# Fitting a minibinder to a DUF3303 protein

The target, a DUF3303 domain-containing protein from Syntrophoarchaeum: MRRSETLINYINGGAVKYISRRDEMLFVIEISVAPERRDEIFERVKRWEFPEEVRTLAKVVKIGENAMILIVDVPDVSTLTKLTAPFSDIATFRISPALRWEDIKALMSGYNNPKTS

The starting binder, 91 residues long: DDLLEAALKLIKKMRRQFIALLEALAQQYNKKDVKAYEKEAKKIYKDQIKAFEKYTKSKKIGKEFRKEAKKAVDEAIEQFEKDVLSEEEKQ

Folding the sequences together gives this model.
Amino acid sequence: MRRSETLINYINGGAVKYISRRDEMLFVIEISVAPERRDEIFERVKRWEFPEEVRTLAKVVKIGENAMILIVDVPDVSTLTKLTAPFSDIATFRISPALRWEDIKALMSGYNNPKTS
Amino acid sequence: DDLLEAALKLIKKMRRQFIALLEALAQQYNKKDVKAYEKEAKKIYKDQIKAFEKYTKSKKIGKEFRKEAKKAVDEAIEQFEKDVLSEEEKQ
């Protein structure tokens, strides 16, 4: 099921820490829609082409809310805009830059290794 | 002992993500509401600094991130104002 890019990363197994891409830009996108606009956004989504340059790491809906969460890796700002602009009139977007836990953990544990544990 | 190098790489990555976020935000403001864009951009900047400083607990690394994030915010606001002026030129 993996893409060819994933296979290439696996072939370089000697550098296991090298799985994450150097050019990746991760975002968490929460998309919220008013209940009365739910059917409309569904119809738009059916006719919308998901941008091929977006790598989706997670796609979930919040049960009990009219909200979806995407975690995506985009190569540039124009690709990020392709995800939001077609729905900007009927949906509210909260876009947060994101980092992988291992990137943050390396920064925290190496520099500030206090007696927290 | 690549801690400082790892921190600088992370700061550079966050700066790139921050710039992309600010440009996507600019599309939502329809280039007519410069003050609203500046207000939201500065709010996002402050939130990012507070979050990053909680993770690092290092004054030096936190200062470097603040410097890079400040540059990113200033550049985004300048670009937004330039885009507004360019749109006036077309009119």

The binder's first helix crosses the target's strands (Met25 to Phe27, Ile95, Pro97) and a loop (Ala98, Leu99). Target helices flank this patch, one bearing Val77 to Thr84, another Asp103 to Tyr111. Every gain, loss and tie below is a computational estimate, as is every structure; none is measured.

Each step alters the baseline, the best design so far. Changed residues are always the binder's, and the partners they touch are the target's.

## Step 1

Problem: Say we put valine in place of Leu3, which touches Leu107, Gly110 and Tyr111, and tyrosine in place of Lys13, which touches Leu99 and pairs with Asp103. Gain, loss, or no real change?

Solution: No real change is predicted, so the baseline stays. Val3 keeps only Leu107. Tyr13 forfeits the salt bridge but hydrogen-bonds to the backbone of Glu24 and Leu26, perhaps compensating.

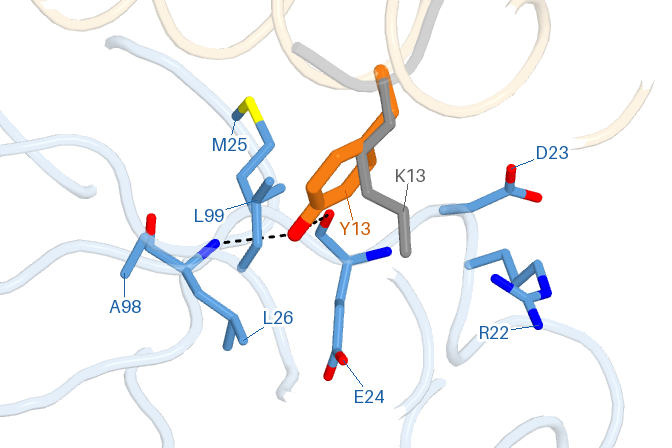
Tyrosine (orange) in place of Lys13 (gray), with target Glu24, Leu26 and Leu99 (blue). These views use one predicted model apiece and draw its polar contacts as dashes; the text counts only contacts that most of the models share.

## Step 2

Problem: Take phenylalanine in place of Leu3, valine in place of Leu4, arginine in place of Ser58 and threonine in place of Ile61. All but Leu4 touch Tyr111. Is the binder likely to become stickier?

Solution: No, it is predicted to be less sticky, and it cannot be placed reliably. Disturbing several neighbors of target Tyr111 together may be responsible.

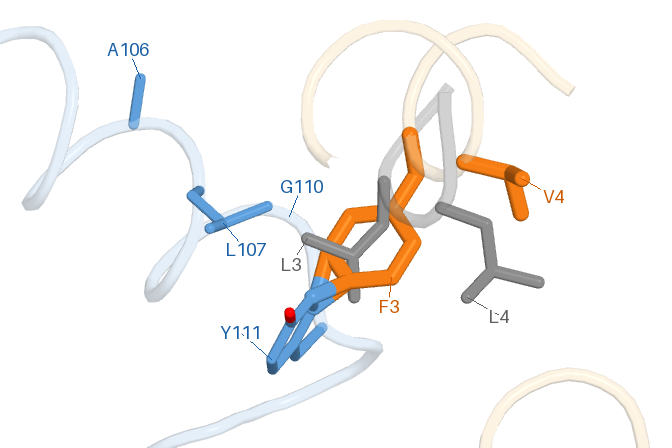
Phenylalanine and valine in place of Leu3 and Leu4, with target Leu107 and Tyr111.

## Step 3

Problem: How does binding respond to glutamine in place of Leu3, proline in place of Leu21, and glutamate and serine in place of loop residues Thr56 and Lys57? Leu21 rests on Ile95 and Pro97.

Solution: Predicted binding erodes, and the pose becomes uncertain. Proline lacks the backbone hydrogen a helix needs, so it may distort the first helix.

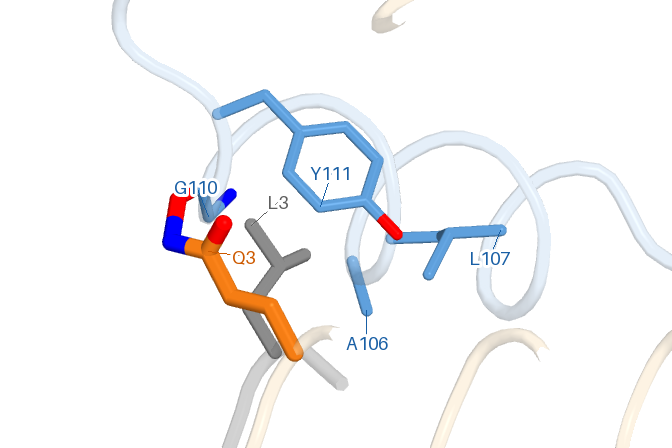
Glutamine in place of Leu3, with target Leu107, Gly110 and Tyr111.

## Step 4

Problem: Suppose we put arginine in place of Leu3, leucine in place of Glu23 (on Val77), histidine in place of Tyr55 (on Ile104 and Met108) and valine in place of Ile61 (on Tyr111). Gain, loss, or neither?

Solution: Neither, by prediction, and the baseline stands. Leu23 keeps Val77 and His55 keeps Met108, while Arg3 and Val61 only graze the target. The original packing at positions 3 and 61 seems dispensable.

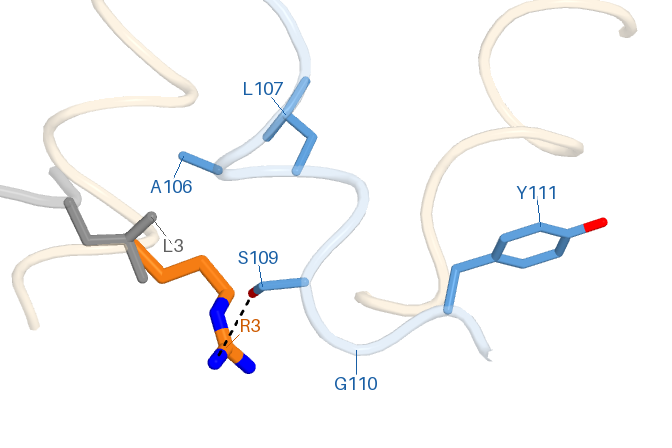
Arginine in place of Leu3, with target Ala106 and Ser109.

## Step 5

Problem: Consider threonine in place of Ala7 (grazing Leu107), alanine in place of both Leu10 (on Leu99, Asp103 and Leu107) and Arg16 (on Met25), and arginine in place of Lys57. Is a stickier binder likely?

Solution: No, weaker binding is predicted, with no dependable pose. The two alanines probably remove useful packing surface.

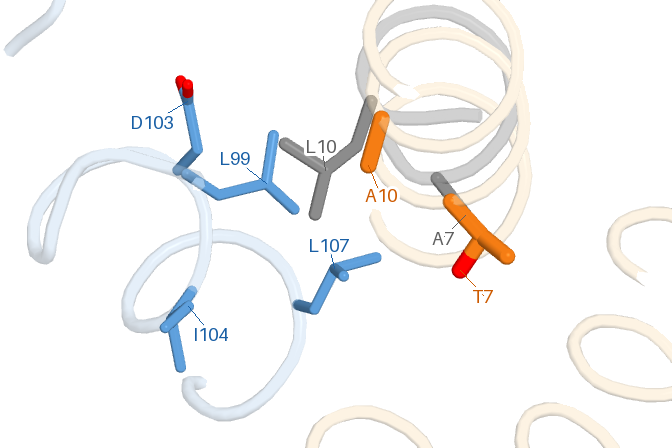
Alanine in place of Leu10 and threonine in place of Ala7, with target Leu99 and Leu107.

## Step 6

Problem: Explain the effect of phenylalanine in place of Gln17 and isoleucine in place of second-helix Tyr55. Gln17 touches Met25, Phe27 and Pro97 and hydrogen-bonds to the backbone of Leu26 and Ala98.

Solution: Modelled binding erodes, leaving the placement unclear. Phenylalanine cannot make glutamine's hydrogen bonds, a plausible cause, though Ile55 may contribute.

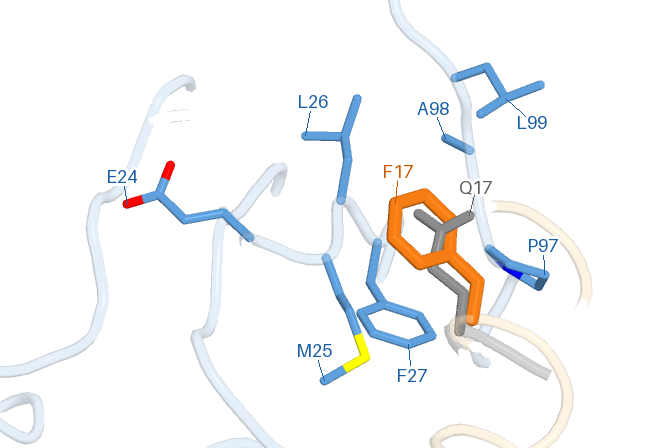
Phenylalanine in place of Gln17, with target Leu26, Pro97 and Ala98.

## Step 7

Problem: Say we introduce leucine in place of Ala6 (no steady partner), glutamine in place of Ala24 (on Leu80) and tyrosine in place of Gln48 (on Pro97). Gain, loss, or no real change?

Solution: A predicted gain, and this becomes the baseline. Leu6 reaches Ala106 and Leu107, and Tyr48 retains Pro97. Gln24 adds packing against Ile95 and hydrogen bonds to Thr81 and Thr84. Longer side chains seem to fill space at both flanks, though none is tested alone.

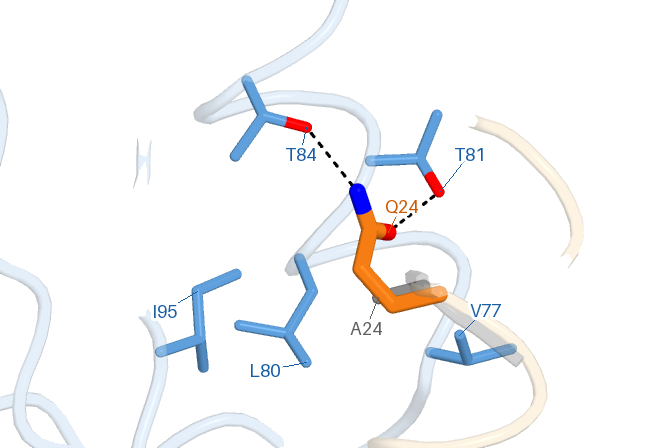
Glutamine in place of Ala24, with target Leu80, Thr81, Thr84 and Ile95.

## Step 8

Problem: Are isoleucine in place of Leu3 (now on Gly110 and Tyr111) and glutamine in place of Leu10 (on Asp103 and Leu107) likely to make the binder stickier?

Solution: No, it is expected to be less sticky, and no clear pose emerges. A polar amide probably suits target Leu107 poorly.

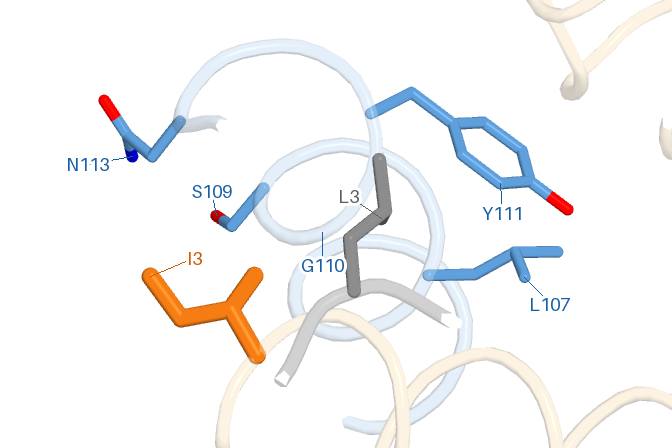
Isoleucine in place of Leu3, with target Gly110 and Tyr111.

## Step 9

Problem: How do asparagine in place of Asp2 (no steady partner) and tryptophan in place of Leu3 (on Gly110 and Tyr111) affect binding?

Solution: They leave predicted binding about as is, and neither is kept. Trp3 touches the same partners and Asn2 finds none, suggesting this edge accepts bulk without rewarding it.

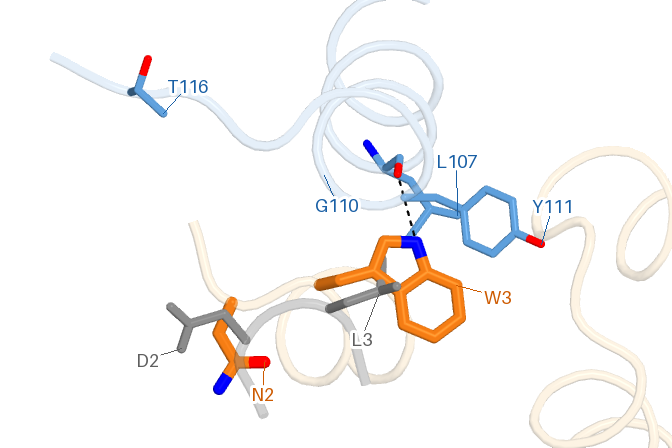
Tryptophan in place of Leu3 and asparagine in place of Asp2, with target Gly110 and Tyr111.

## Step 10

Problem: Suppose we put isoleucine in place of Leu10 and valine in place of Phe52, both on Leu107, plus arginine in place of Lys12 and alanine in place of Leu85, both without steady partners. Gain, loss, or neither?

Solution: A computed gain, and all four enter the baseline. The binder shifts: Ile10 touches Leu99, Asp103 and Leu107, Ala7 and Ile11 settle against Leu107, and Tyr48 and Val52 lack steady contact. Reshaped nonpolar packing may seat the first helix better.

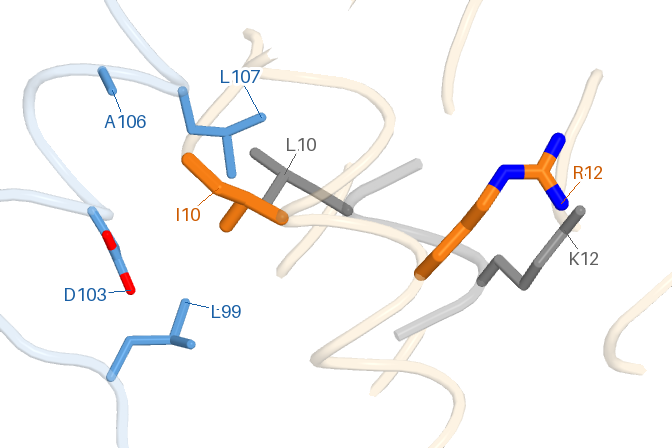
Isoleucine in place of Leu10 and arginine in place of Lys12, with target Leu99, Asp103 and Leu107.

## Step 11

Problem: Is the binder likely to be stickier with lysine in place of Ile10 (on Leu99, Asp103 and Leu107) and phenylalanine in place of Leu21 (on Phe27, Ile95 and Pro97)?

Solution: No, it is predicted to be far less sticky, with no trustworthy pose. Lysine may bury a charge between leucines, and phenylalanine may crowd the strands.

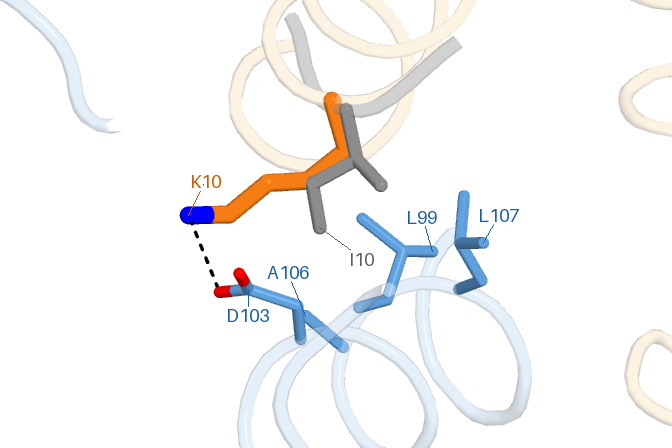
Lysine in place of Ile10, with target Leu99, Asp103 and Leu107.

## Step 12

Problem: Explain briefly the effect of leucine in place of Ala7 (on Leu107 and Tyr111), lysine in place of Glu23 (on Val77) and glutamine in place of Tyr48 (now unengaged).

Solution: Predicted binding erodes sharply, and the placement is unresolved. Leucine may be too large where alanine sits close to the target helix.

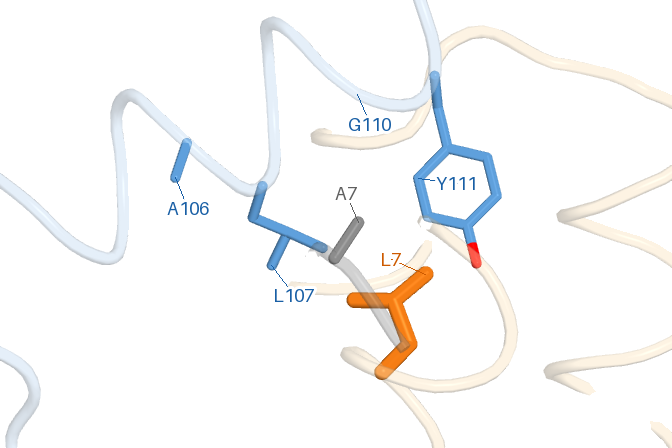
Leucine in place of Ala7, overlaid on the earlier pose, with target Leu107 and Tyr111.

## Step 13

Problem: Say we build in tryptophan in place of Arg16 and valine in place of Gln17. Both originals hydrogen-bond to target backbone, Arg16 at Asp23 and Gln17 at Leu26 and Ala98. Gain, loss, or no real change?

Solution: A large predicted loss, without a reliable pose. As in step 6, losing glutamine's hydrogen bonds is a likely cause, though again not isolated.

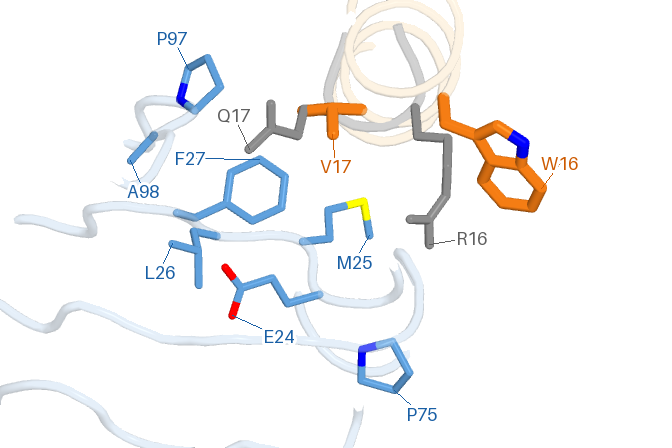
Tryptophan and valine in place of Arg16 and Gln17, overlaid on the earlier pose, with target Met25, Leu26 and Ala98.

## Step 14

Problem: Take methionine in place of Ile10 (on Leu99, Asp103 and Leu107), phenylalanine in place of Glu23 (on Val77) and tryptophan in place of Tyr55 (on Ile104, Leu107 and Met108). Is a stickier binder likely?

Solution: No, modelled binding is far weaker. Met10 keeps the same partners, but both new rings make only glancing contact, and the shifted binder lifts Ala7 and Ile11 off Leu107. The added bulk may spoil the fit.

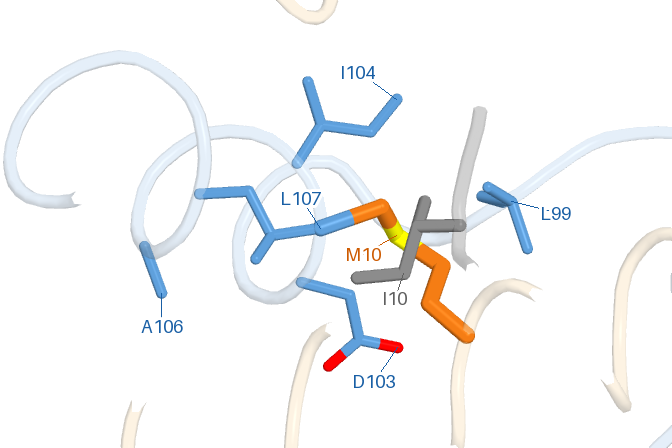
Methionine in place of Ile10, with target Leu99, Asp103 and Leu107.

## Step 15

Problem: How does binding respond to arginine in place of Lys9, which lies near the target's like-charged Arg22, and isoleucine in place of Lys13, which pairs with Asp103?

Solution: Predicted binding gets a boost, and both join the baseline. Arg9 takes over the Asp103 salt bridge, while Ile13 skims Glu24 and Leu99. The pose shifts, restoring Leu3's contacts as Leu4, Ala7 and Ile11 lose packing. Keeping the bridge while easing repulsion may explain the gain.

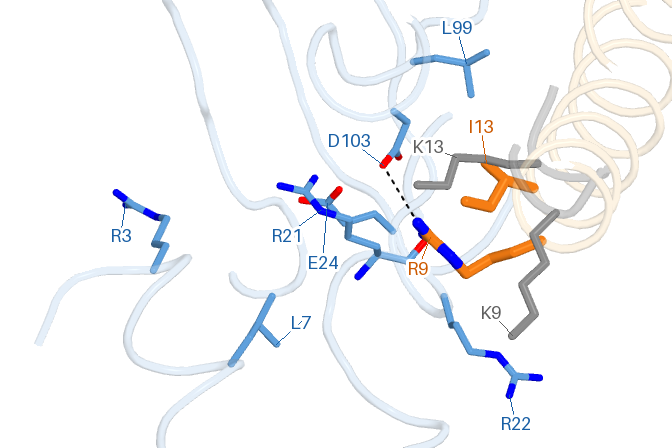
Arginine in place of Lys9 and isoleucine in place of Lys13, with target Arg22, Glu24 and Asp103.

## Step 16

Problem: Suppose we put proline in place of both Asp2 (no steady partner) and Lys57 (now on Tyr111). Gain, loss, or neither?

Solution: A predicted gain, and both are kept. Contacts do not explain it, since Pro2 has no steady partner and Pro57 merely brushes Tyr111. Proline might stiffen the helix start and the loop.

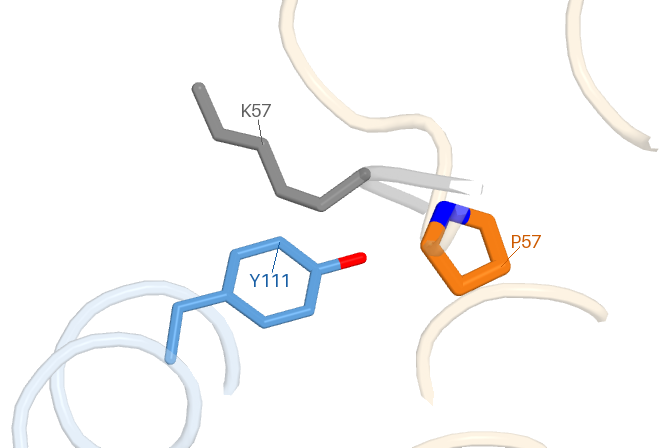
Proline in place of Lys57, with target Tyr111.

## Step 17

Problem: Are valine in place of Ile19 and lysine in place of third-helix Ile61 likely to make the binder stickier? Neither original now steadily touches the target.

Solution: No, it is predicted to be much less sticky. Neither new residue engages the target, and mixed contact changes elsewhere offer no clear explanation. Lysine may unsettle the binder's own packing.

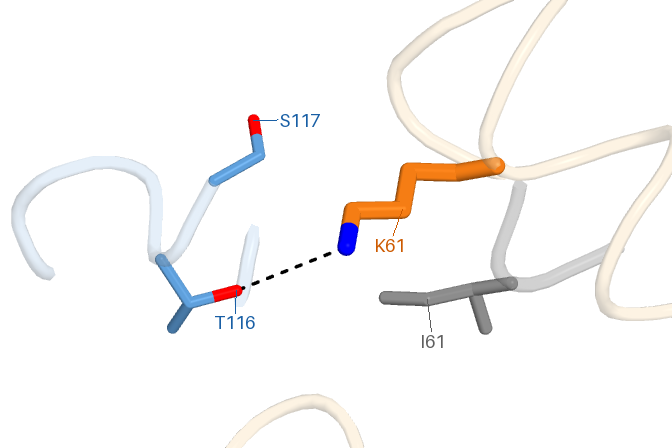
Lysine in place of Ile61, with the old binder overlaid on the new pose and target Thr116 and Ser117 shown.

## What this target wants

The best design comes from step 16, also carries the changes from steps 7, 10 and 15, and is predicted to be far better than the start: DPLLELALRIIRIMRRQFIALLEQLAQQYNKKDVKAYEKEAKKIYKDYIKAVEKYTPSKKIGKEFRKEAKKAVDEAIEQFEKDVASEEEKQ

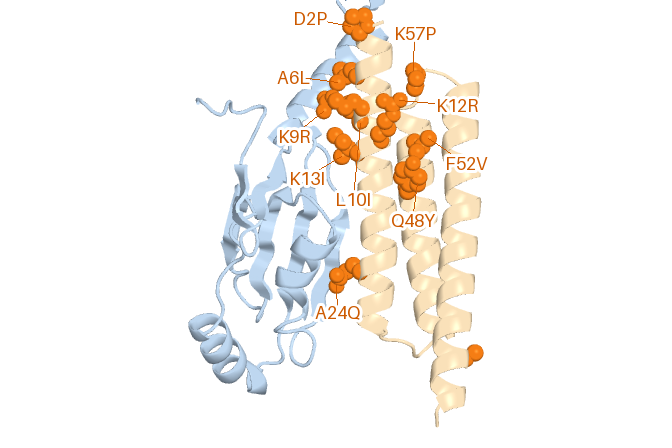
The final complex, with the target pale blue, the binder pale orange and side chains differing from the start as orange spheres.

The predictions favor an interface carried by the binder's first helix. Its nonpolar Leu6, Ile10 and Met14 cover the target's Leu99 and Leu107 patch, helped by second-helix Tyr55, while Leu21 covers Phe27, Ile95 and Pro97. Binder position 3 appears more forgiving.

They also favor polar side chains with specific partners: Gln17 and Arg16 bonding to target backbone, Gln24 and Gln27 to Thr84 and Thr81, and Arg9 pairing with Asp23 and Asp103.

Because changes come in groups, individual warnings remain inferences. The predictions disfavor designs with a tiny, polar or charged residue at binder position 10, a nonpolar replacement for Gln17, extra bulk at 7, 21 or 55, or lysine at 61. Proline appears welcome at 2 and 57, but is best avoided in the middle of the binding helix.